# Fitting a helical minibinder to dihydroneopterin aldolase

A phenylalanine on a loop provides the only aromatic side chain in this site on 7,8-dihydroneopterin aldolase from Bacteroidales. The site also includes a helix, several strands and a loop with two consecutive prolines.

Target sequence: MAMTTKIEVNGLRMQGYHGVFAQETRVGNLFSYDVEVIVPWLDAAGSDDISLTVSYADIVDVVREVNAEPSRLLEHLALRLRQALLGRFGEIEGGRVRVAKLTPPVAGSEMDSAAVVIEW

Starting binder, 94 residues: GKSKIEKAVEKLSDEDKKDYKKNKSVVKSYKKNVRLIVELQAGDSDFSEEEKKEKAKELLKEVLELYFEEEIEEKNYDEGKVKLLKLLFEEMLQ

Here is the predicted structure of the unmutated complex.
Amino acid sequence: MAMTTKIEVNGLRMQGYHGVFAQETRVGNLFSYDVEVIVPWLDAAGSDDISLTVSYADIVDVVREVNAEPSRLLEHLALRLRQALLGRFGEIEGGRVRVAKLTPPVAGSEMDSAAVVIEW
Amino acid sequence: GKSKIEKAVEKLSDEDKKDYKKNKSVVKSYKKNVRLIVELQAGDSDFSEEEKKEKAKELLKEVLELYFEEEIEEKNYDEGKVKLLKLLFEEMLQ
Repeated sequence: MAMTTKIEVNGLRMQGYHGVFAQETRVGNLFSYDVEVIVPWLDAAGSDDISLTVSYADIVDVVREVNAEPSRLLEHLALRLRQALLGRFGEIEGGRVRVAKLTPPVAGSEMDSAAVVIEW
Repeated sequence: GKSKIEKAVEKLSDEDKKDYKKNKSVVKSYKKNVRLIVELQAGDSDFSEEEKKEKAKELLKEVLELYFEEEIEEKNYDEGKVKLLKLLFEEMLQ
């Protein structure tokens, strides 16, 4: 019976310049990121050794790096985030990313967010 | 009493009322968006509510100028529609 560890970063908000409209690429929107990574049971949990774990702070750094480079599509942004997490952490066995554009300017509609989710 | 904008909208055709409502919803989303950006930028800062409102107003002004220049101008609105949209912008910037 193998244990796994799920590490979550939820509701991470930052200004980003993703999109195709001028106001989006020049002024930006607020984005919310949820990240869940699944790793094997790490010896850090048993040993209290921070060098042996995937740090949620490192996940935040990956999100910040991905967010800093604009994408036109939320789907592409989400894919880039997944790929960056996999490239940064070799021990990931699965995960989920959610990228949400808050207060999206959709004509005729008022909504809190529009989001893309990738699970693997 | 009814505002100048409300009176003007009441006189529009059904088609033009729908168009106005679409523009209004987009502008409201922009106003919410810039406020969220300002709140995030303020973080733990000691910015007063008045300072945050002024920052959001300036940012919204830029957004609305871009919206007009990049999306509205190509729709070839007549002078009446442009005037109404500008009144909406003025109201949202207050």

All structures and outcomes here come from computation, with nothing measured. Each trial mutates the template, the best binder so far. Residues belong to the binder unless marked as the target's.

## Helices 2 and 3

Q: What does S25D/K28Y/S29T/L36V do? On helix 2, S25 hydrogen-bonds to target G108's backbone, K28 forms a salt bridge with target E110, and S29 and L36 touch target P105 and L30/L102, respectively.

A: It is predicted to impair binding. The hydrogen bond and salt bridge disappear, and V36 hardly reaches target L30. Any of these losses could contribute.

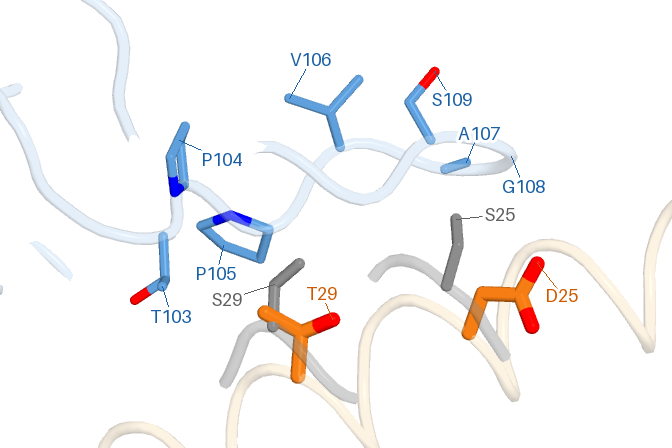
S29T and S25D beside target T103 to S109, with old side chains gray, new ones orange and target residues blue. Only one of the repeated predictions is pictured each time, with dashes for its possible hydrogen bonds; the text follows the consensus of the predictions, so the two can differ.

Q: How does K28I/E62Y/E70Q/E71D fare? K28 pairs with target E110, while the three helix 3 glutamates touch target V27, A22 and F21, respectively.

A: Predicted binding is about unchanged. Y62 and Q70 keep their partners, D71 makes only glancing contact, and the salt bridge goes, suggesting it is dispensable here.

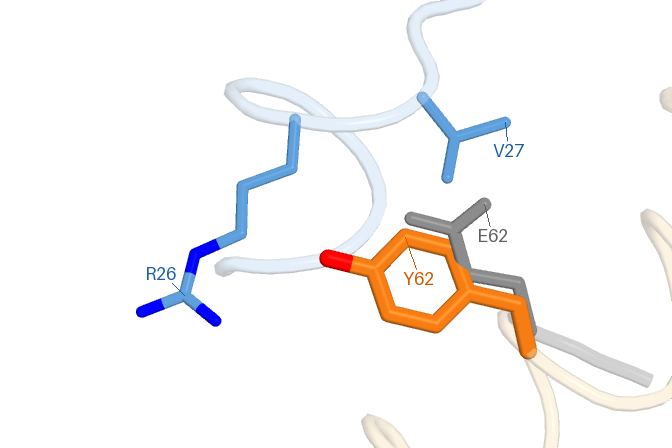
E62Y beside target R26 and V27.

Q: What about S25Q/K32L/Q41F/L66Y? S25 and Q41 hydrogen-bond to target G108 and Q15, K32 touches target T103, and L66 lies against target A22, Q23 and R26.

A: It underperforms severely in silico. No reliable pose emerges, so contacts cannot identify the cause.

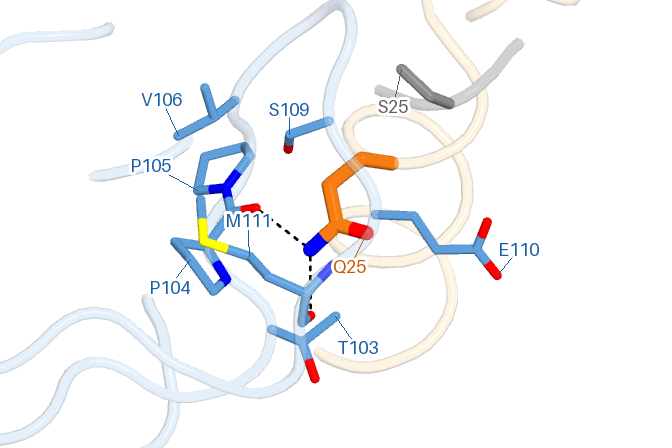
S25Q near target P105, V106, S109 and E110.

Q: What happens when S25A alone removes the hydroxyl facing target G108?

A: The mutation is predicted to impair binding. Alanine still touches the glycine but loses the hydrogen bond, a likely cause. L36 also loses contact with target L102.

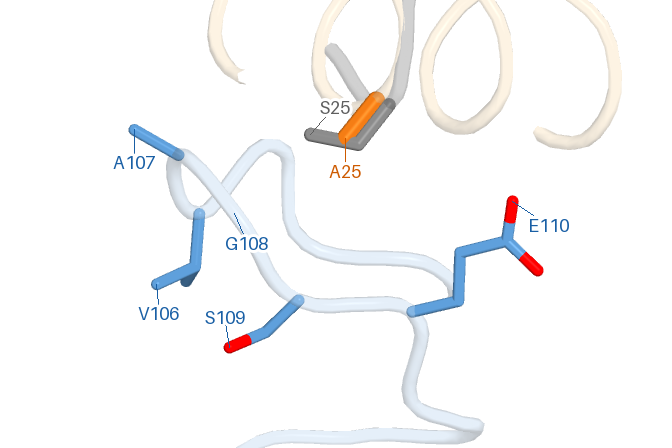
S25A beside target V106 to E110.

Q: And V63A, which shortens a helix 3 side chain resting on target Q23 and V27?

A: It roughly matches the template in silico. Alanine still reaches target V27, so the extra methyl groups seem unnecessary.

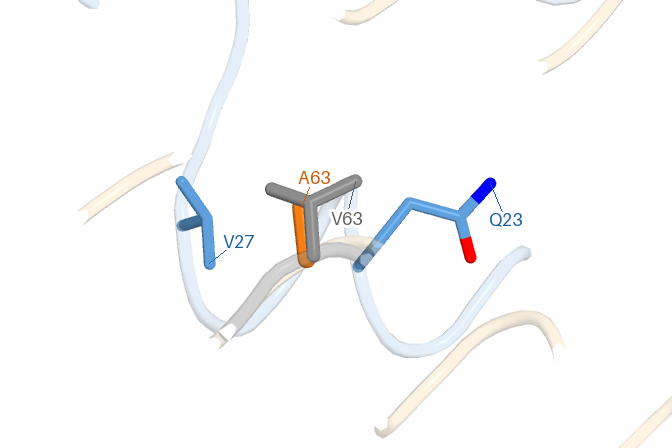
V63A beside target Q23 and V27.

## The target's strands and neighboring helix

Q: What comes of K22E/N33S/L40N/V63A? K22 touches target A107, N33 hydrogen-bonds to target G28, N29 and L30, L40 touches target M14 and L30, and V63 meets target Q23 and V27.

A: The combination outperforms the template in silico and replaces it. S33 bonds only to target N29, N40 gains a hydrogen bond to target R13's backbone, and E22 and A63 retain target A107 and V27. Serine may fit more easily, or asparagine may suit the strand's backbone, but neither is tested alone.

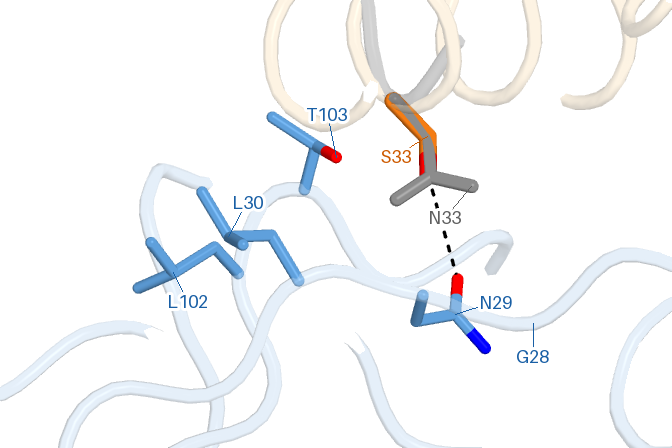
N33S among target G28, N29, L30, L102 and T103.

Q: How about E22Y/K32F/L36Y/Y67L, at positions touching target A107, T103, L30/L102 and Q23, respectively?

A: This is predicted to impair binding greatly, and the pose is uncertain. Three new aromatic rings may overcrowd helix 2's binding face.

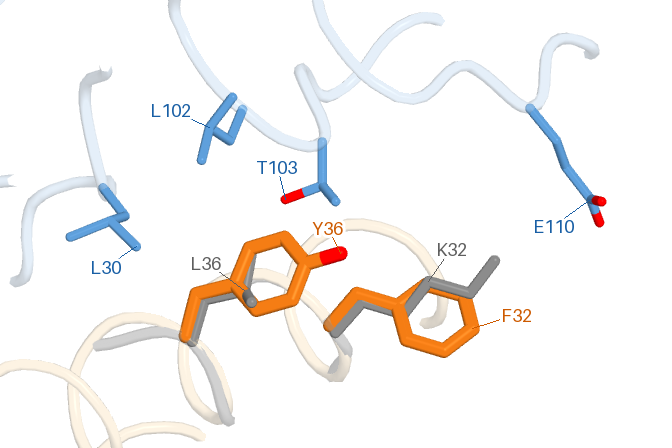
L36Y and K32F near target L30, L102, T103 and E110.

Q: What does L66I change where leucine meets target A22, Q23 and R26?

A: Predicted binding holds about steady. Isoleucine, similar in size and hydrophobicity, touches the same three residues.

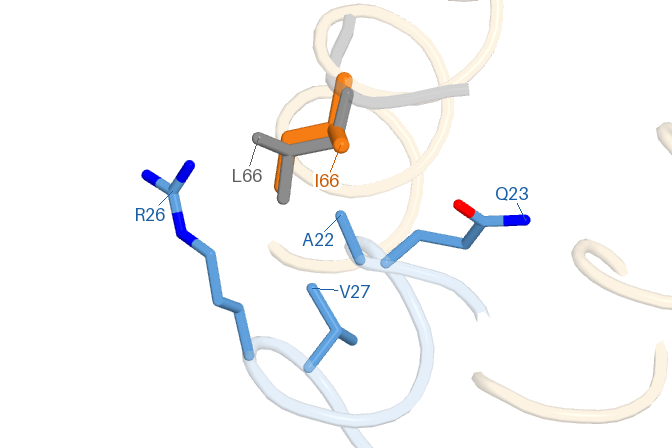
L66I beside target A22, Q23, R26 and V27.

Q: What follows from Y30T/K32S/N40S/E70I? Y30 touches target Q23 and P105, K32 meets target T103, N40 bonds to target R13, and E70 skims target F21 to Q23.

A: The variant underperforms in silico. S32 keeps its partner, but T30 scarcely reaches the target, S40 loses the hydrogen bond and I70 has no lasting contact. The shorter side chains may leave gaps.

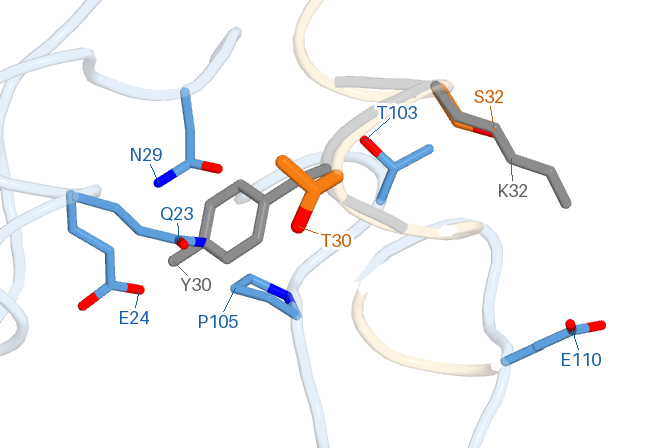
Y30T and K32S near target Q23, T103 and P105.

Q: How does L66S fare, putting a small polar residue where leucine touches target A22, Q23 and R26?

A: It comes out about level in silico, and leucine stays. Serine keeps the first two contacts and hydrogen-bonds to target R26, perhaps offsetting the lost hydrophobic surface.

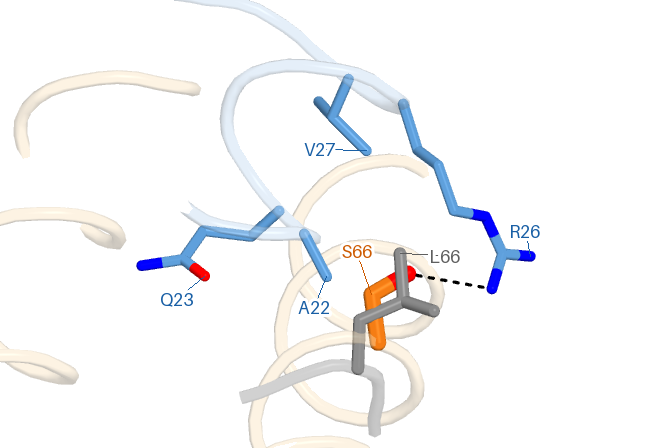
L66S beside target A22, Q23, R26 and V27.

## Helix 4 and the target's proline loop

Q: What does V82I do on helix 4, where valine has no lasting target contact?

A: It is predicted to improve binding and is carried forward. I82 also stays off the interface. Elsewhere, I37 and E71 gain contact with target G28 and F21, while V26 and A63 lose target P105 and V27. The binder's own packing may shift, but the contacts give no clear explanation.

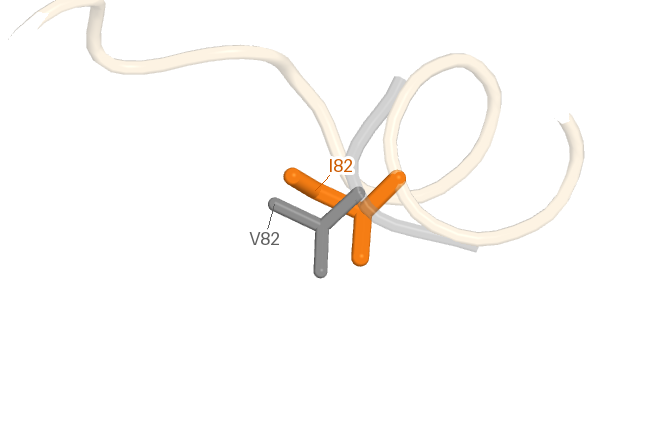
V82I, with no target residue close enough to show.

Q: And V26A/K28V/Y30E/L36D? V26 touches target A107, K28 pairs with target E110, Y30 meets target Q23 and P105, and L36 covers target L30 and L102.

A: This set underperforms by a wide margin in silico. The salt bridge goes and E30 only brushes the target. D36 hydrogen-bonds to target T103 but places a charge against target L30, which is probably costly.

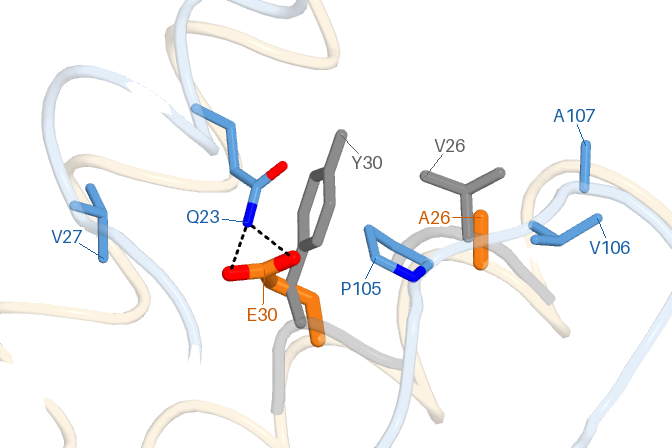
Y30E and V26A near target Q23, V27, P105 and A107.

Q: How does S25A behave on this template, where serine still bonds to target G108?

A: Again, it is predicted to impair binding. Contact survives without the hydrogen bond, strengthening the case that the hydroxyl matters.

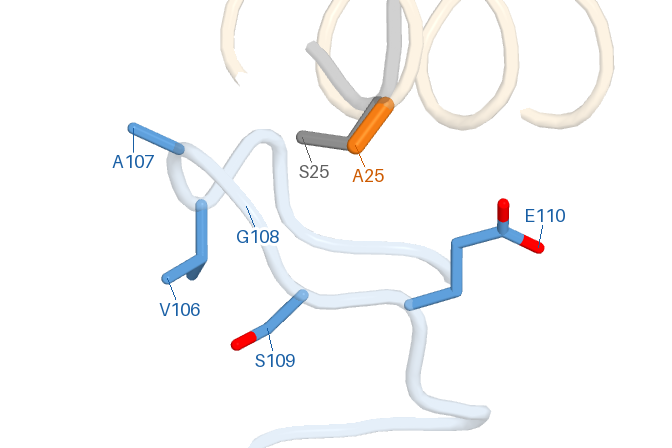
S25A beside target V106 to E110.

Q: What results from K28R/Y30D/Q41E/L66I? K28 pairs with target E110, Y30 and Q41 hydrogen-bond to target Q23 and Q15, and L66 rests on the target helix.

A: It outperforms the template in silico, and all four mutations are kept. R28 adds packing to the salt bridge, D30 bonds to target Q23, I66 keeps leucine's partners, and E41 disengages. S25 gains hydrogen bonds to the backbone of target V106 and S109. A closer fit to this loop may explain the gain, though no single mutation can be credited.

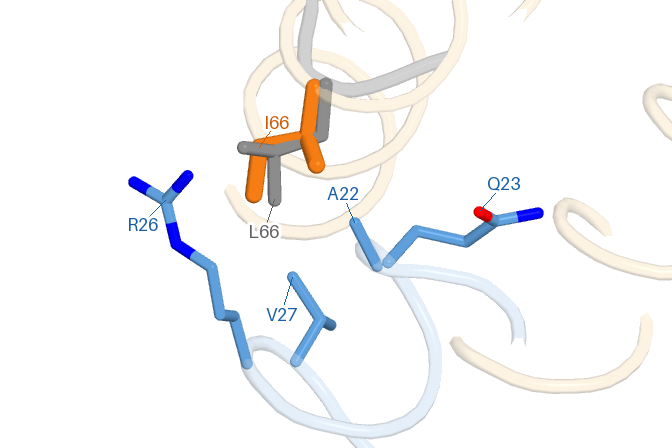
L66I beside target A22, Q23, R26 and V27.

## The interface's center and outskirts

Q: What about D30Y/K32Y/L36I/N40D? D30 bonds to target Q23, K32 touches target T103 and now pairs with target E110, and L36 and N40 share target L30.

A: The set is predicted to impair binding sharply. Most packing persists, but position 30's hydrogen bond, position 32's salt bridge and S25's bond to target S109 vanish. These polar losses may add up.

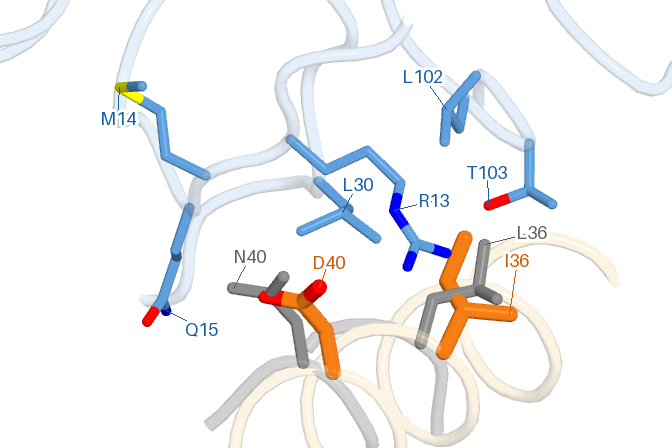
L36I and N40D near target R13, M14, L30 and L102.

Q: How does I37V/E62K/Y67F/E70K do? I37 touches target Q15 and G28 to L30, while the others meet target V27, F21/Q23 and A22, respectively.

A: It underperforms heavily in silico, with no dependable pose. Reduced central packing or two charge reversals near the target helix could be responsible.

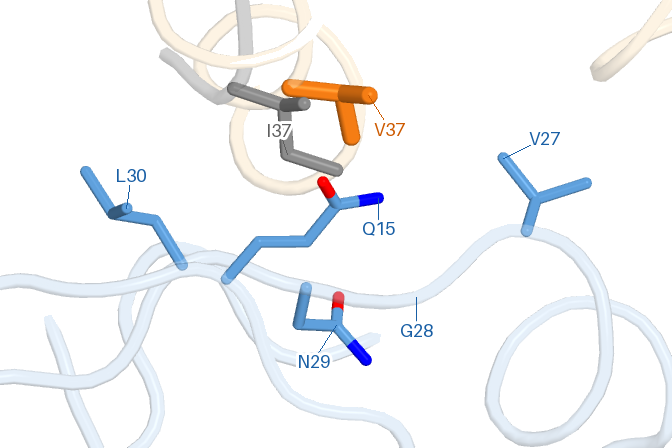
I37V laid onto the earlier design's pose, beside target Q15 and V27 to L30.

Q: What happens with E22Y/S33I/I37L/L59D? E22 touches target A107 and G108, S33 bonds to target N29 and T103, I37 sits by target Q15 and G28 to L30, and L59 meets target V27.

A: These mutations are predicted to impair binding severely, and the binder cannot be placed reliably. Bulk at position 33 and charge at position 59 are plausible causes.

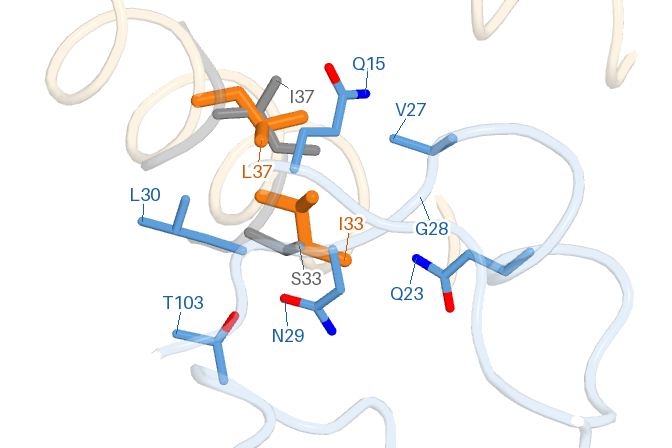
I37L and S33I near target Q15, N29, L30 and T103.

Q: And S25F/S33Y/E62S/Y67T? S25 bonds to the target's proline loop, S33 to target N29 and T103, and E62 and Y67 touch target V27 and F21/Q23.

A: In silico, the variant greatly underperforms. Its pose is unresolved, but large rings may not fit where serines approach the target closely.

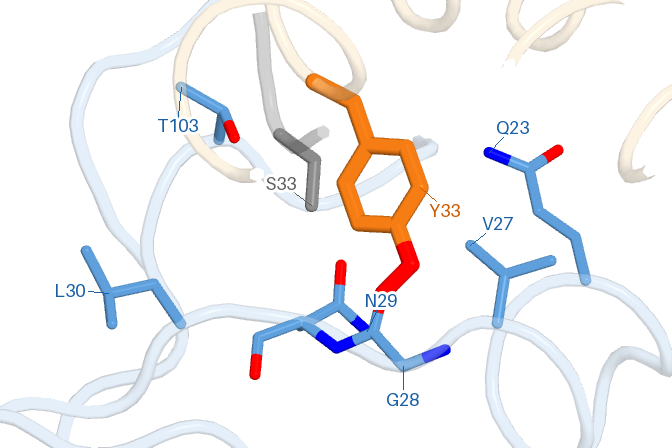
S33Y near target G28, N29, L30 and T103.

Q: What does D44K do in a binder loop with no lasting target contact?

A: Predicted binding is about the same, and the template stays. S25 loses its bond to target S109, but lysine finds no partner either, so this charge probably matters little.

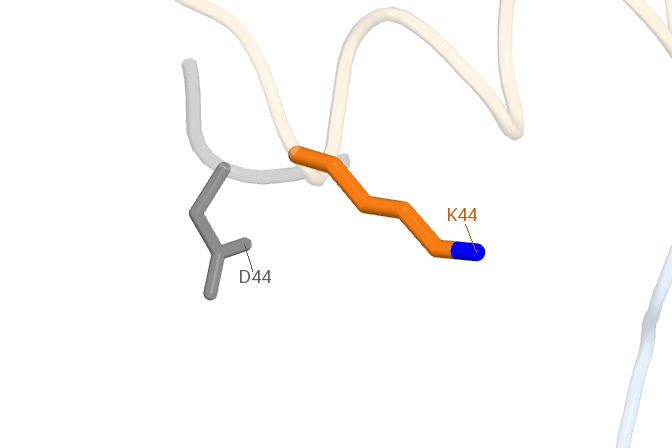
D44K, with the old binder laid onto the new pose and no target residue close enough to show.

## What this target wants from a binder

The best design carries K22E/K28R/Y30D/N33S/L40N/Q41E/V63A/L66I/V82I. It far outperforms the starting binder in silico, with a confidently predicted interface.

Final sequence: GKSKIEKAVEKLSDEDKKDYKENKSVVRSDKKSVRLIVENEAGDSDFSEEEKKEKAKELLKEALEIYFEEEIEEKNYDEGKIKLLKLLFEEMLQ

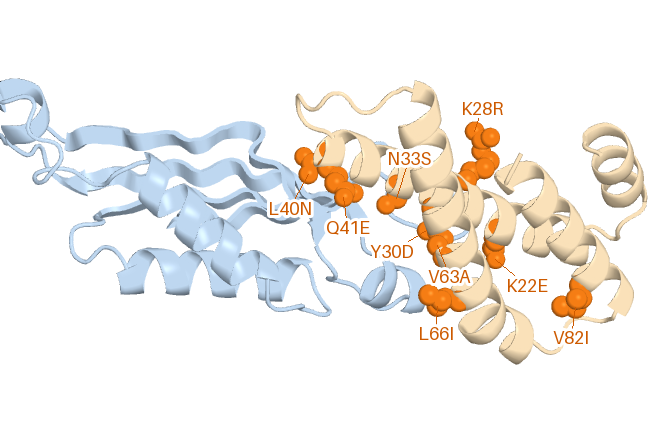
The final complex, with the target pale blue, the binder pale orange and side chains that differ from the start as orange spheres.

The predictions favor a helix 2 that follows the target's proline loop and strands. The clearest preference is serine at position 25, bonding to the backbone around target G108. Combined mutations also suggest basic residues at 28 and 32 near target E110, a hydrogen-bond partner for target Q23 at 30, and a small polar residue at 33. L36 and I37 supply hydrophobic packing around target L30.

Helix 3 covers the target's F21 to V27 stretch and tolerates some variety: valine or alanine at 63, and leucine, isoleucine or serine at 66. Away from the interface, isoleucine is favored over valine at 82.

The predictions argue against removing S25's hydroxyl. Less certainly, since these changes come only in groups, they also disfavor bulky residues at 25 and 33, aromatic rings at 32, and replacing L36 or I37.